The target was an ImmA/IrrE family metallo-endopeptidase from Peribacillus muralis.

Target sequence: MKIKTKVKRIILEYGEKDPFKLAKALGVKVEFENLGNIYGYYINLNEVPIIKINENLSHDKQVFTCCHELSHFVLHHEVNTPFLTNHTLFCEDTIEREAHSFALELLYSNKKTLSEEDLSNFGIPEQIAYSRQFIN

Starting nanobody, numbered sequentially along the chain: QVQLQESGGGLVQAGGSLRLSCAASGNTFSDYDFGWYRQAPGKEREFVAGILGDDPFYADSVKGRFTISRDNAKNTVYLQMNSLKPEDTAVYYCAAISTSDYETYWGQGTQVTVSS

This is the structural model for those sequences.
């Protein structure tokens, strides 16, 4: 199933497109704390899914981080996923590419367009934004 | 912008069937995906079935009993409800979701009552 179709089904099923409200509707805890230079991560602790987000990020980067980590709950819940950092943003493996596609589609559902300034504010690499045009 | 009108609700005995209709007007029908939702008294609105283009999907509680479909020539979405249970008693709402910006438009609802 295409990532775009998965995002659409979840938005329809849960009636939410705001990523923090969607996480809550899906039963995922979202917690903010100082994570140093880590943007965030997803963990399933004893059947409790948790997204950790660095409290020191700008709001826009926290939004993207939430979208990205929520994708791991939805798509990759049975595997360990890496911490989101400046370095892992450019990871080429299938898991991280899928997470980026999911995150972009969810952000797009909240904004009609994503300008270059929007992408910079969210912390989204341009090559990831261009791949959305070709995947969906 | 798009306007939705549900019909086909009513009183039916357990085990019976109803077909709900949702007529859409005011905009191009193909620009929307559709969903059916329901709200029982004192409960929150819950998802029942959705259709993305022509691709249906269902809540677990209705799988195998309900079928969503769309007729693009009639600008109408249907919910065929079979093997109805008292637990299915609710006001049923149609929703249209714009494929371009995800904005959601709601109908007024139609009452379904399933007696034992």
């Amino acid at each position: 199933m295409k990532i775009k179709t998965k995002v659409k089904r979840i938005i329809l099923e849960y009636g939410e497109k705001d990523p923090f409200k969607l996480a809550k509707a899906l039963g995922v805890k979202v917690e903010f704390e100082n994570l140093g230079n880590i943007y965030g991560y997803y963990i399933n602790l004893n059947e409790v899914p948790i997204i950790k987000i660095n409290e020191n990020l700008s709001h826009d980067k926290q939004v993207f981080t939430c979208c990205h980590e929520l994708s791991h709950f939805v798509l990759h819940h049975e595997v360990n996923t890496p911490f989101l950092t400046n370095h892992t943003l450019f990871c080429e493996d299938t898991i991280e590419r899928e997470a980026h596609s999911f995150a972009l589609e969810l952000l797009y559902s909240n904004k009609k367009t994503l300008s270059e300034e929007d992408l910079s504010n969210f912390g989204i690499p341009e090559q990831i934004a261009y791949s959305r045009q070709f995947i969906n | 912008q798009v306007q939705l009108q549900e019909s086909g609700g009513g009183l039916v005995q357990a085990g019976g069937s109803l077909r709900l209709s949702c007529a859409a007007s005011g905009n191009t029908f193909s620009d929307y995906d559709f969903g059916w939702y329901r709200q029982a008294p004192g409960k929150e609105r819950e998802f029942v079935a959705g259709i993305l283009g022509d691709d249906p999907f269902y809540a677990d509680s209705v799988k195998g009993r309900f079928t969503i479909s769309r007729d693009n020539a009639k600008n109408t979405v249907y919910l065929q409800m079979n093997s109805l249970k008292p637990e299915d008693t609710a006001v049923y709402y149609c929703a249209a979701i714009s494929t371009s910006d995800y904005e959601t438009y709601w109908g007024q609802g139609t009452q379904v009552t399933v007696s034992s």

Every structure and every effect on binding described here was computed rather than measured.

The first step was L52->V/F57->W/I97->L/Y102->I. In the nanobody's CDR2, L52 lay against target K8, R9 and L12, and F57 against R9 and L12. In CDR3, I97 touched target L12, while Y102 contacted K8, I11 and S109 and hydrogen-bonded to E105.

The combination was predicted to be neutral and was not kept. V52 traded target L12 for T5, W57 added a hydrogen bond to E13, and L97 reached I11. However, I102 held only a backbone bond to target K17, and binder E103 lost its salt bridge there, so gains and losses may have cancelled.

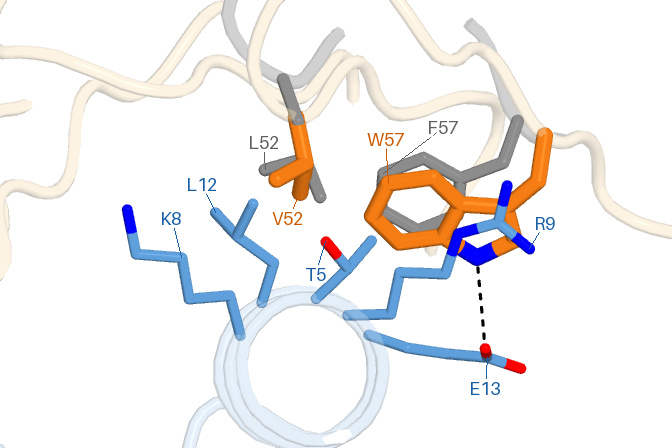
L52->V/F57->W beside target T5, K8, R9, L12 and E13, with old side chains gray, new ones orange and target residues blue. Only one of the repeated predictions is pictured each time, with dashes for its possible hydrogen bonds; a bond that most other predictions lack is treated as absent in the text.

Next came T99->D/Y102->F, both in CDR3. T99 only grazed target K8, whereas Y102 gave its hydrogen bond to E105.

This was computed to be strongly unfavorable, with no reliable placement of the binder. Phenylalanine lacks the tyrosine hydroxyl, but so did isoleucine in the previous step, so the new aspartate may share the blame.

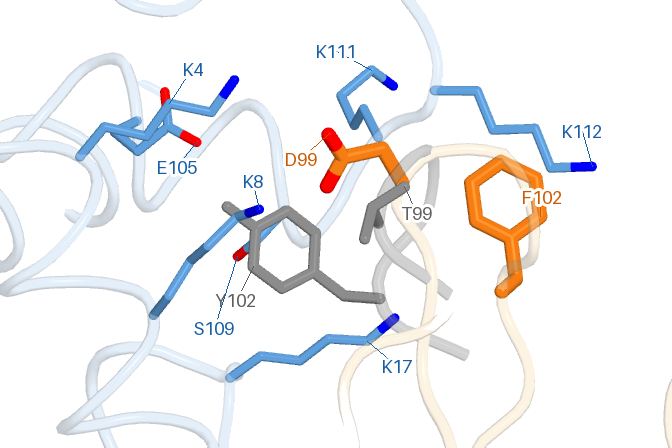
Y102->F/T99->D laid onto the earlier pose, near target K8, K17, E105 and S109.

The third step was L52->V/I97->L alone, changing two residues that both rested on target L12.

The pair was predicted to be beneficial and became the working design. Again V52 reached target T5 and L97 reached I11. Binder F47 now met L12, T99 settled against K8, and Y102 took over a backbone bond to K17 from D101. The reshaped hydrophobic side chains probably fitted the target's first helix better, which suggests that the other two swaps in step one had together offset a gain.

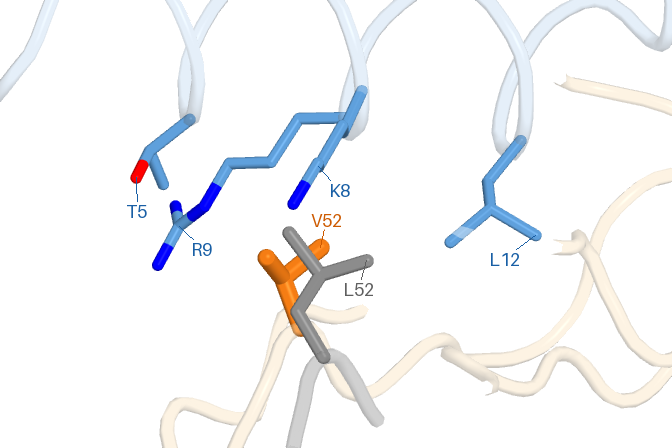
L52->V with target T5, K8, R9 and L12.

Step four, V52->E/F57->L/L97->S/Y102->F, altered the residues covering that helix from target T5 to L12.

It was predicted to be highly deleterious, and no trustworthy pose emerged. Charged and polar groups where nonpolar packing had been are a plausible cause, though four simultaneous swaps cannot be disentangled.

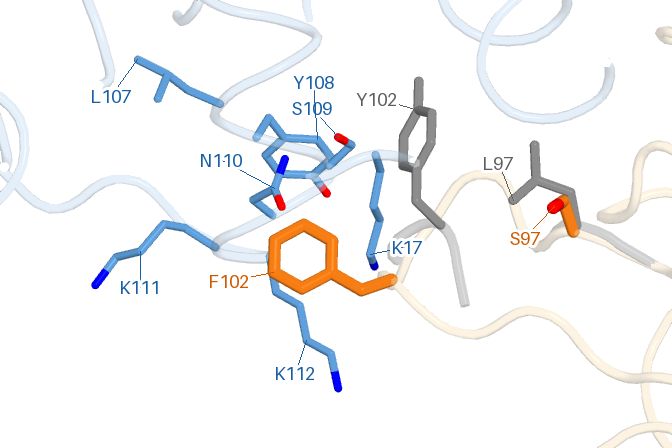
Y102->F/L97->S laid onto the earlier pose, near target K17 and L107 through K112.

In S30->E/T99->N, the CDR1 serine had no lasting target contact, and the threonine leaned on target K8.

The predicted effect was neutral, leaving the working design unchanged. E30 remained out of contact, and N99 hydrogen-bonded to K8, apparently an even exchange for the threonine's packing.

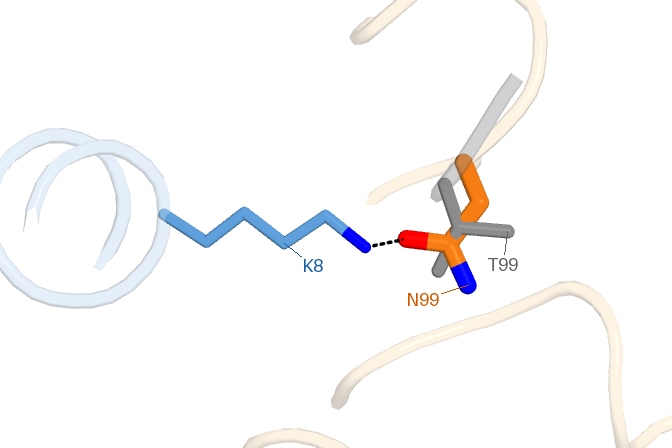
T99->N next to target K8.

Step six was F34->R/F57->A. F34 in CDR1 hardly reached target L12, while F57 covered R9 and L12.

The result was computed to be very unfavorable. A57 made no steady contact and the pose shifted, with binder D33 switching its salt bridge from target K8 to K17. Removing the ring probably took support from the helix, and arginine at 34, normally an inward-facing position, may have disturbed the nanobody itself.

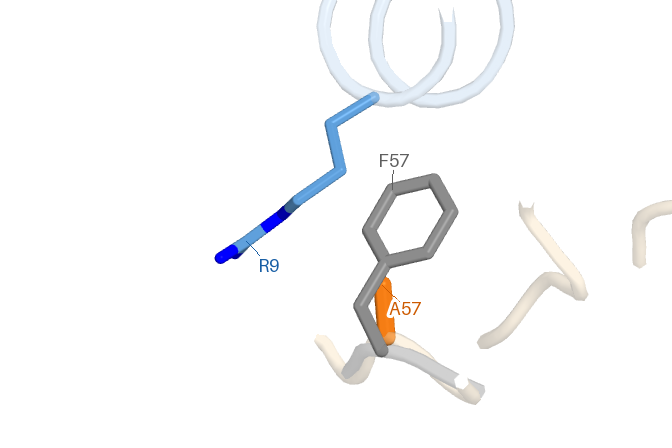
F57->A near target R9, with the old binder laid onto the new pose.

F57->E/L97->V then replaced the ring on target R9 and L12 and the leucine on I11 and L12.

A strongly deleterious effect was predicted. E57 sat close to the like charge of target E13, and V97 no longer reached I11. Binder D33 and T99 also let go of K8. Repulsion and thinner packing probably both contributed.

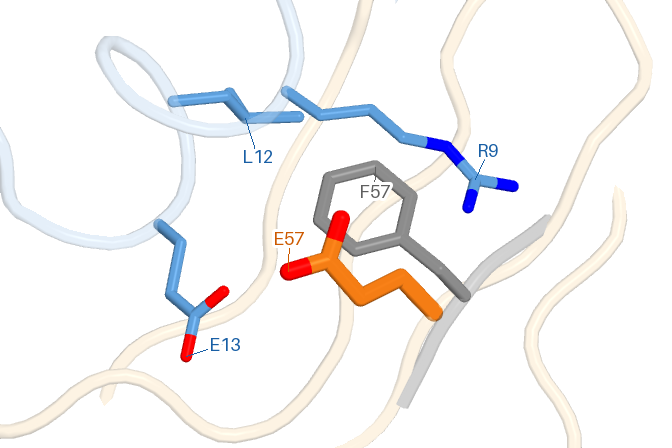
F57->E among target R9, L12 and E13.

Step eight was G35->Y/L97->F/D101->R/Y102->R. G35 in CDR1 skimmed target L12, L97 covered I11 and L12, D101 touched K112, and Y102 spanned the first helix and the E105 to S109 stretch.

This set was computed to be severely unfavorable and gave no dependable pose. The rings may have crowded L12, and the arginines may have been repelled by this lysine-rich surface.

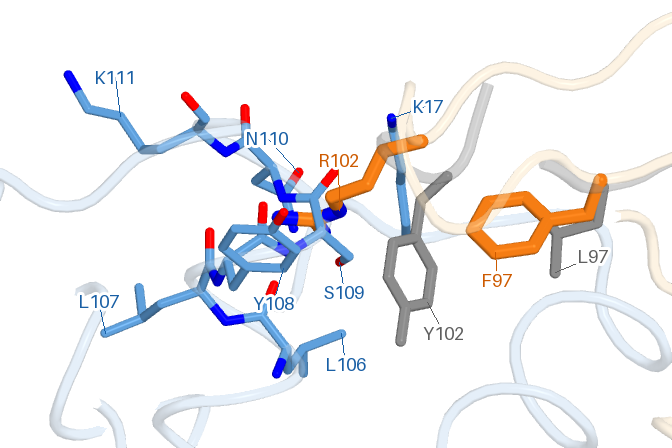
Y102->R/L97->F laid onto the earlier pose, near target K17 and L106 through K111.

Then came F34->Y/I51->F/L97->W/S100->E. F34 and CDR2's I51 were marginal neighbors of target L12, L97 sat on I11 and L12, and S100 in CDR3 made a backbone hydrogen bond with target Y108.

The change was predicted to be strongly deleterious. The pose moved, W97 lay against target L12, G15 and K17 without reaching I11, and E100 lost touch with the target. Tryptophan may have been too bulky for the leucine's place.

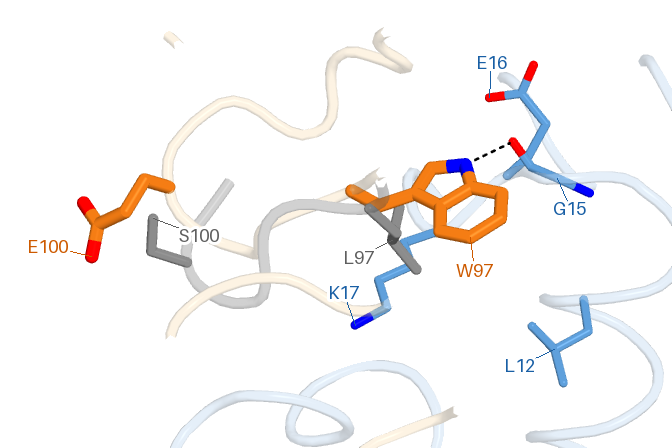
L97->W/S100->E near target L12, G15, E16 and K17, with the old binder laid onto the new pose.

Step ten, G35->S/F57->M, changed the glycine at the edge of target L12 and the ring over R9 and L12.

It was computed to be unfavorable, though less so than the preceding step. S35 met target L12 and M57 touched R9, L12 and E13, but binder V52 left T5 and T99 left K8. A flexible methionine may support the helix less well than a flat ring, or the serine may have nudged it away.

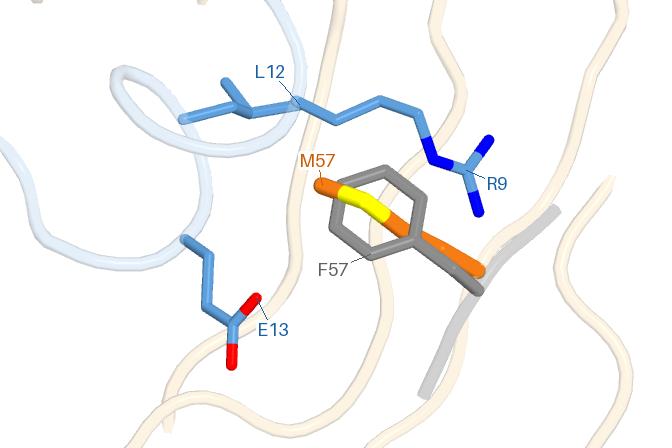
F57->M with target R9, L12 and E13.

S30->R/S98->R involved serines in CDR1 and CDR3, neither in steady contact with the target.

The prediction was neutral, and the swaps were dropped. Neither arginine found a partner, which probably explains the indifference, although binder D101 lost its contact with target K112.

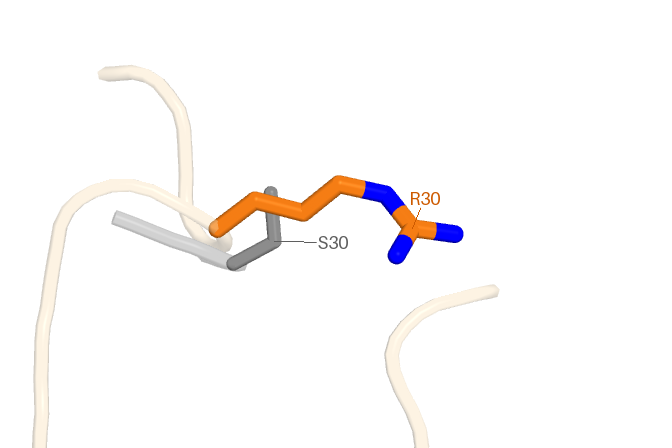
S30->R, with no target residue close enough to be drawn.

In P56->I/Y102->E, the CDR2 proline just brushed target R9, while the tyrosine touched K8, I11, Y108 and S109 and bonded to E105 and K17.

This was predicted to be highly deleterious, with no convincing pose. Glutamate would give up the ring's packing and could face the negative charge of target E105, while losing proline may have loosened CDR2.

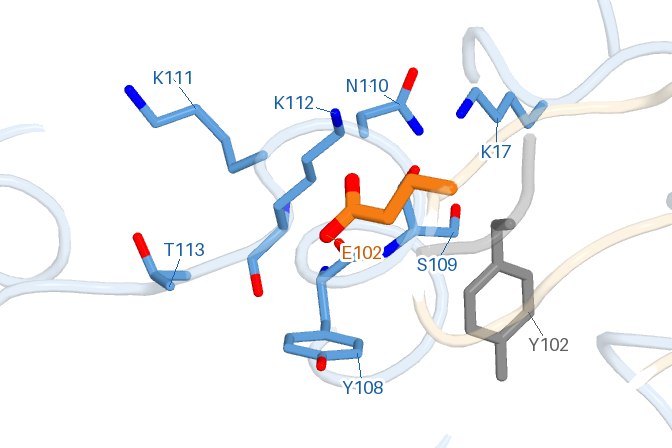
Y102->E laid onto the earlier pose, near target K17 and Y108 through T113.

Step thirteen was T28->P/D33->S/S98->G/T99->N. T28 in CDR1 and S98 had no steady contacts, D33 formed a salt bridge with target K8, and T99 rested against the same lysine.

The set was computed to be favorable and became the working design. S33 scarcely touched the target, and binder E103 lost its salt bridge to K17. Target K8, however, was now held by packing and a backbone bond from N99, packing from L97, and a hydrogen bond from Y102. Proline and glycine may have helped the loops settle around it. Since T99->N had been part of a neutral step earlier, no single swap can take the credit.

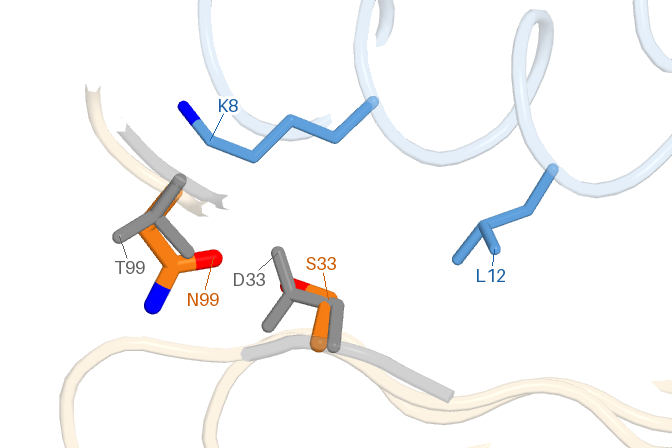
T99->N/D33->S with target K8 and L12.

L97->A/G98->L/S100->G/Y102->F reworked CDR3. L97 covered target K8, I11 and L12, G98 had no steady partner, S100 bonded to Y108, and Y102 linked K8 with E105.

The outcome was predicted to be strongly deleterious. A97 barely reached target L12, F102 touched only N110, and N99 left K8. New backbone bonds to target K17 and S109 apparently could not make up for the loop releasing the first helix.

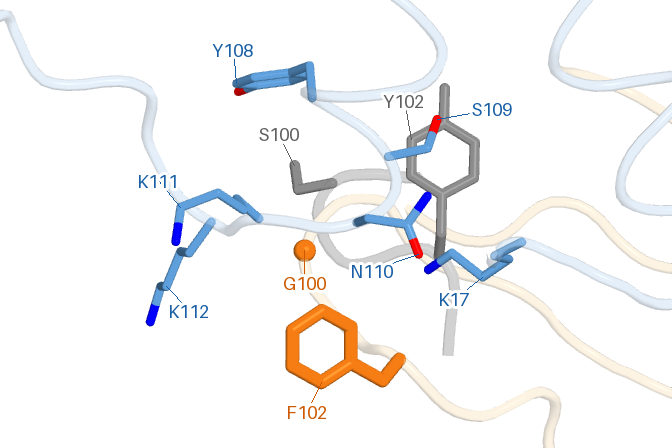
Y102->F/S100->G near target K17 and Y108 through K112, with the old binder laid onto the new pose.

Step fifteen was V52->W/F57->D/N99->W/S100->W. V52 and F57 together covered target T5, K8, R9 and L12, N99 held K8, and S100 bonded to Y108.

It was computed to be very unfavorable. The binder adopted a different pose, with W52 on target K8, I11 and L12, D57 salt-bridged to R9, and W99 along Y108 through K112. The tryptophans probably could not fit the original arrangement, and the new contacts seemed a poor substitute.

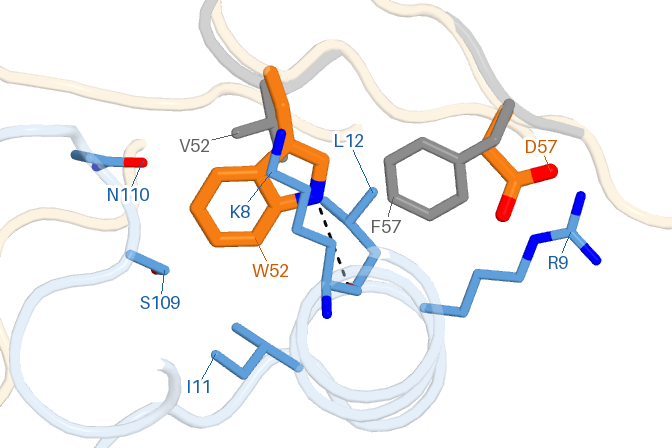
V52->W/F57->D near target K8, R9, I11 and L12, with the old binder laid onto the new pose.

The best design overall came from step thirteen and carried T28->P/D33->S/L52->V/I97->L/S98->G/T99->N. It was predicted to bind better than the start, with moderate confidence in the modelled interface.

Final sequence: QVQLQESGGGLVQAGGSLRLSCAASGNPFSDYSFGWYRQAPGKEREFVAGIVGDDPFYADSVKGRFTISRDNAKNTVYLQMNSLKPEDTAVYYCAALGNSDYETYWGQGTQVTVSS

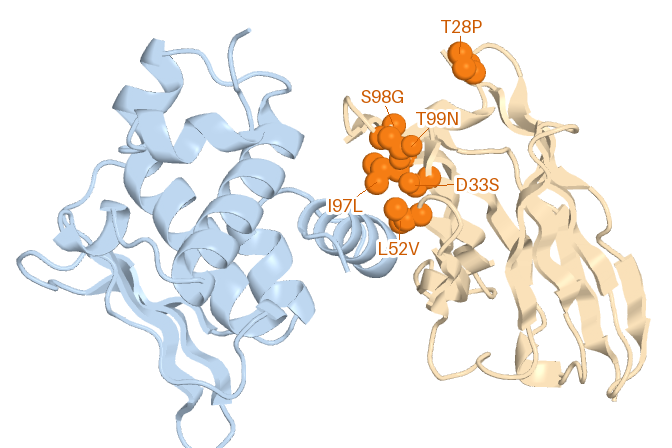
The final complex, with the target pale blue, the binder pale orange and side chains that differ from the start as orange spheres.

The predictions favor a binder that wraps the target's first helix, especially K8, I11 and L12, in closely fitting side chains. That meant valine at binder position 52, an aromatic ring at 57 and leucine at 97, backed by framework F47 against target L12 and E13 and framework Y37 bonding to the L12 backbone. They also favor tyrosine at 102, whose ring and hydroxyl can bridge target K8 and E105, with a modest polar residue at 99 beside K8 and serine at 100 bonding to Y108.

The salt bridges from binder positions 33 and 103 appeared dispensable, and added charge at 30 or 98 brought no predicted gain. Although these swaps were only tested in combination, the predictions argue against acids at 57 near target E13, charge at 52 or 102, tryptophan at 52, and anything at 97 much smaller or bulkier than leucine.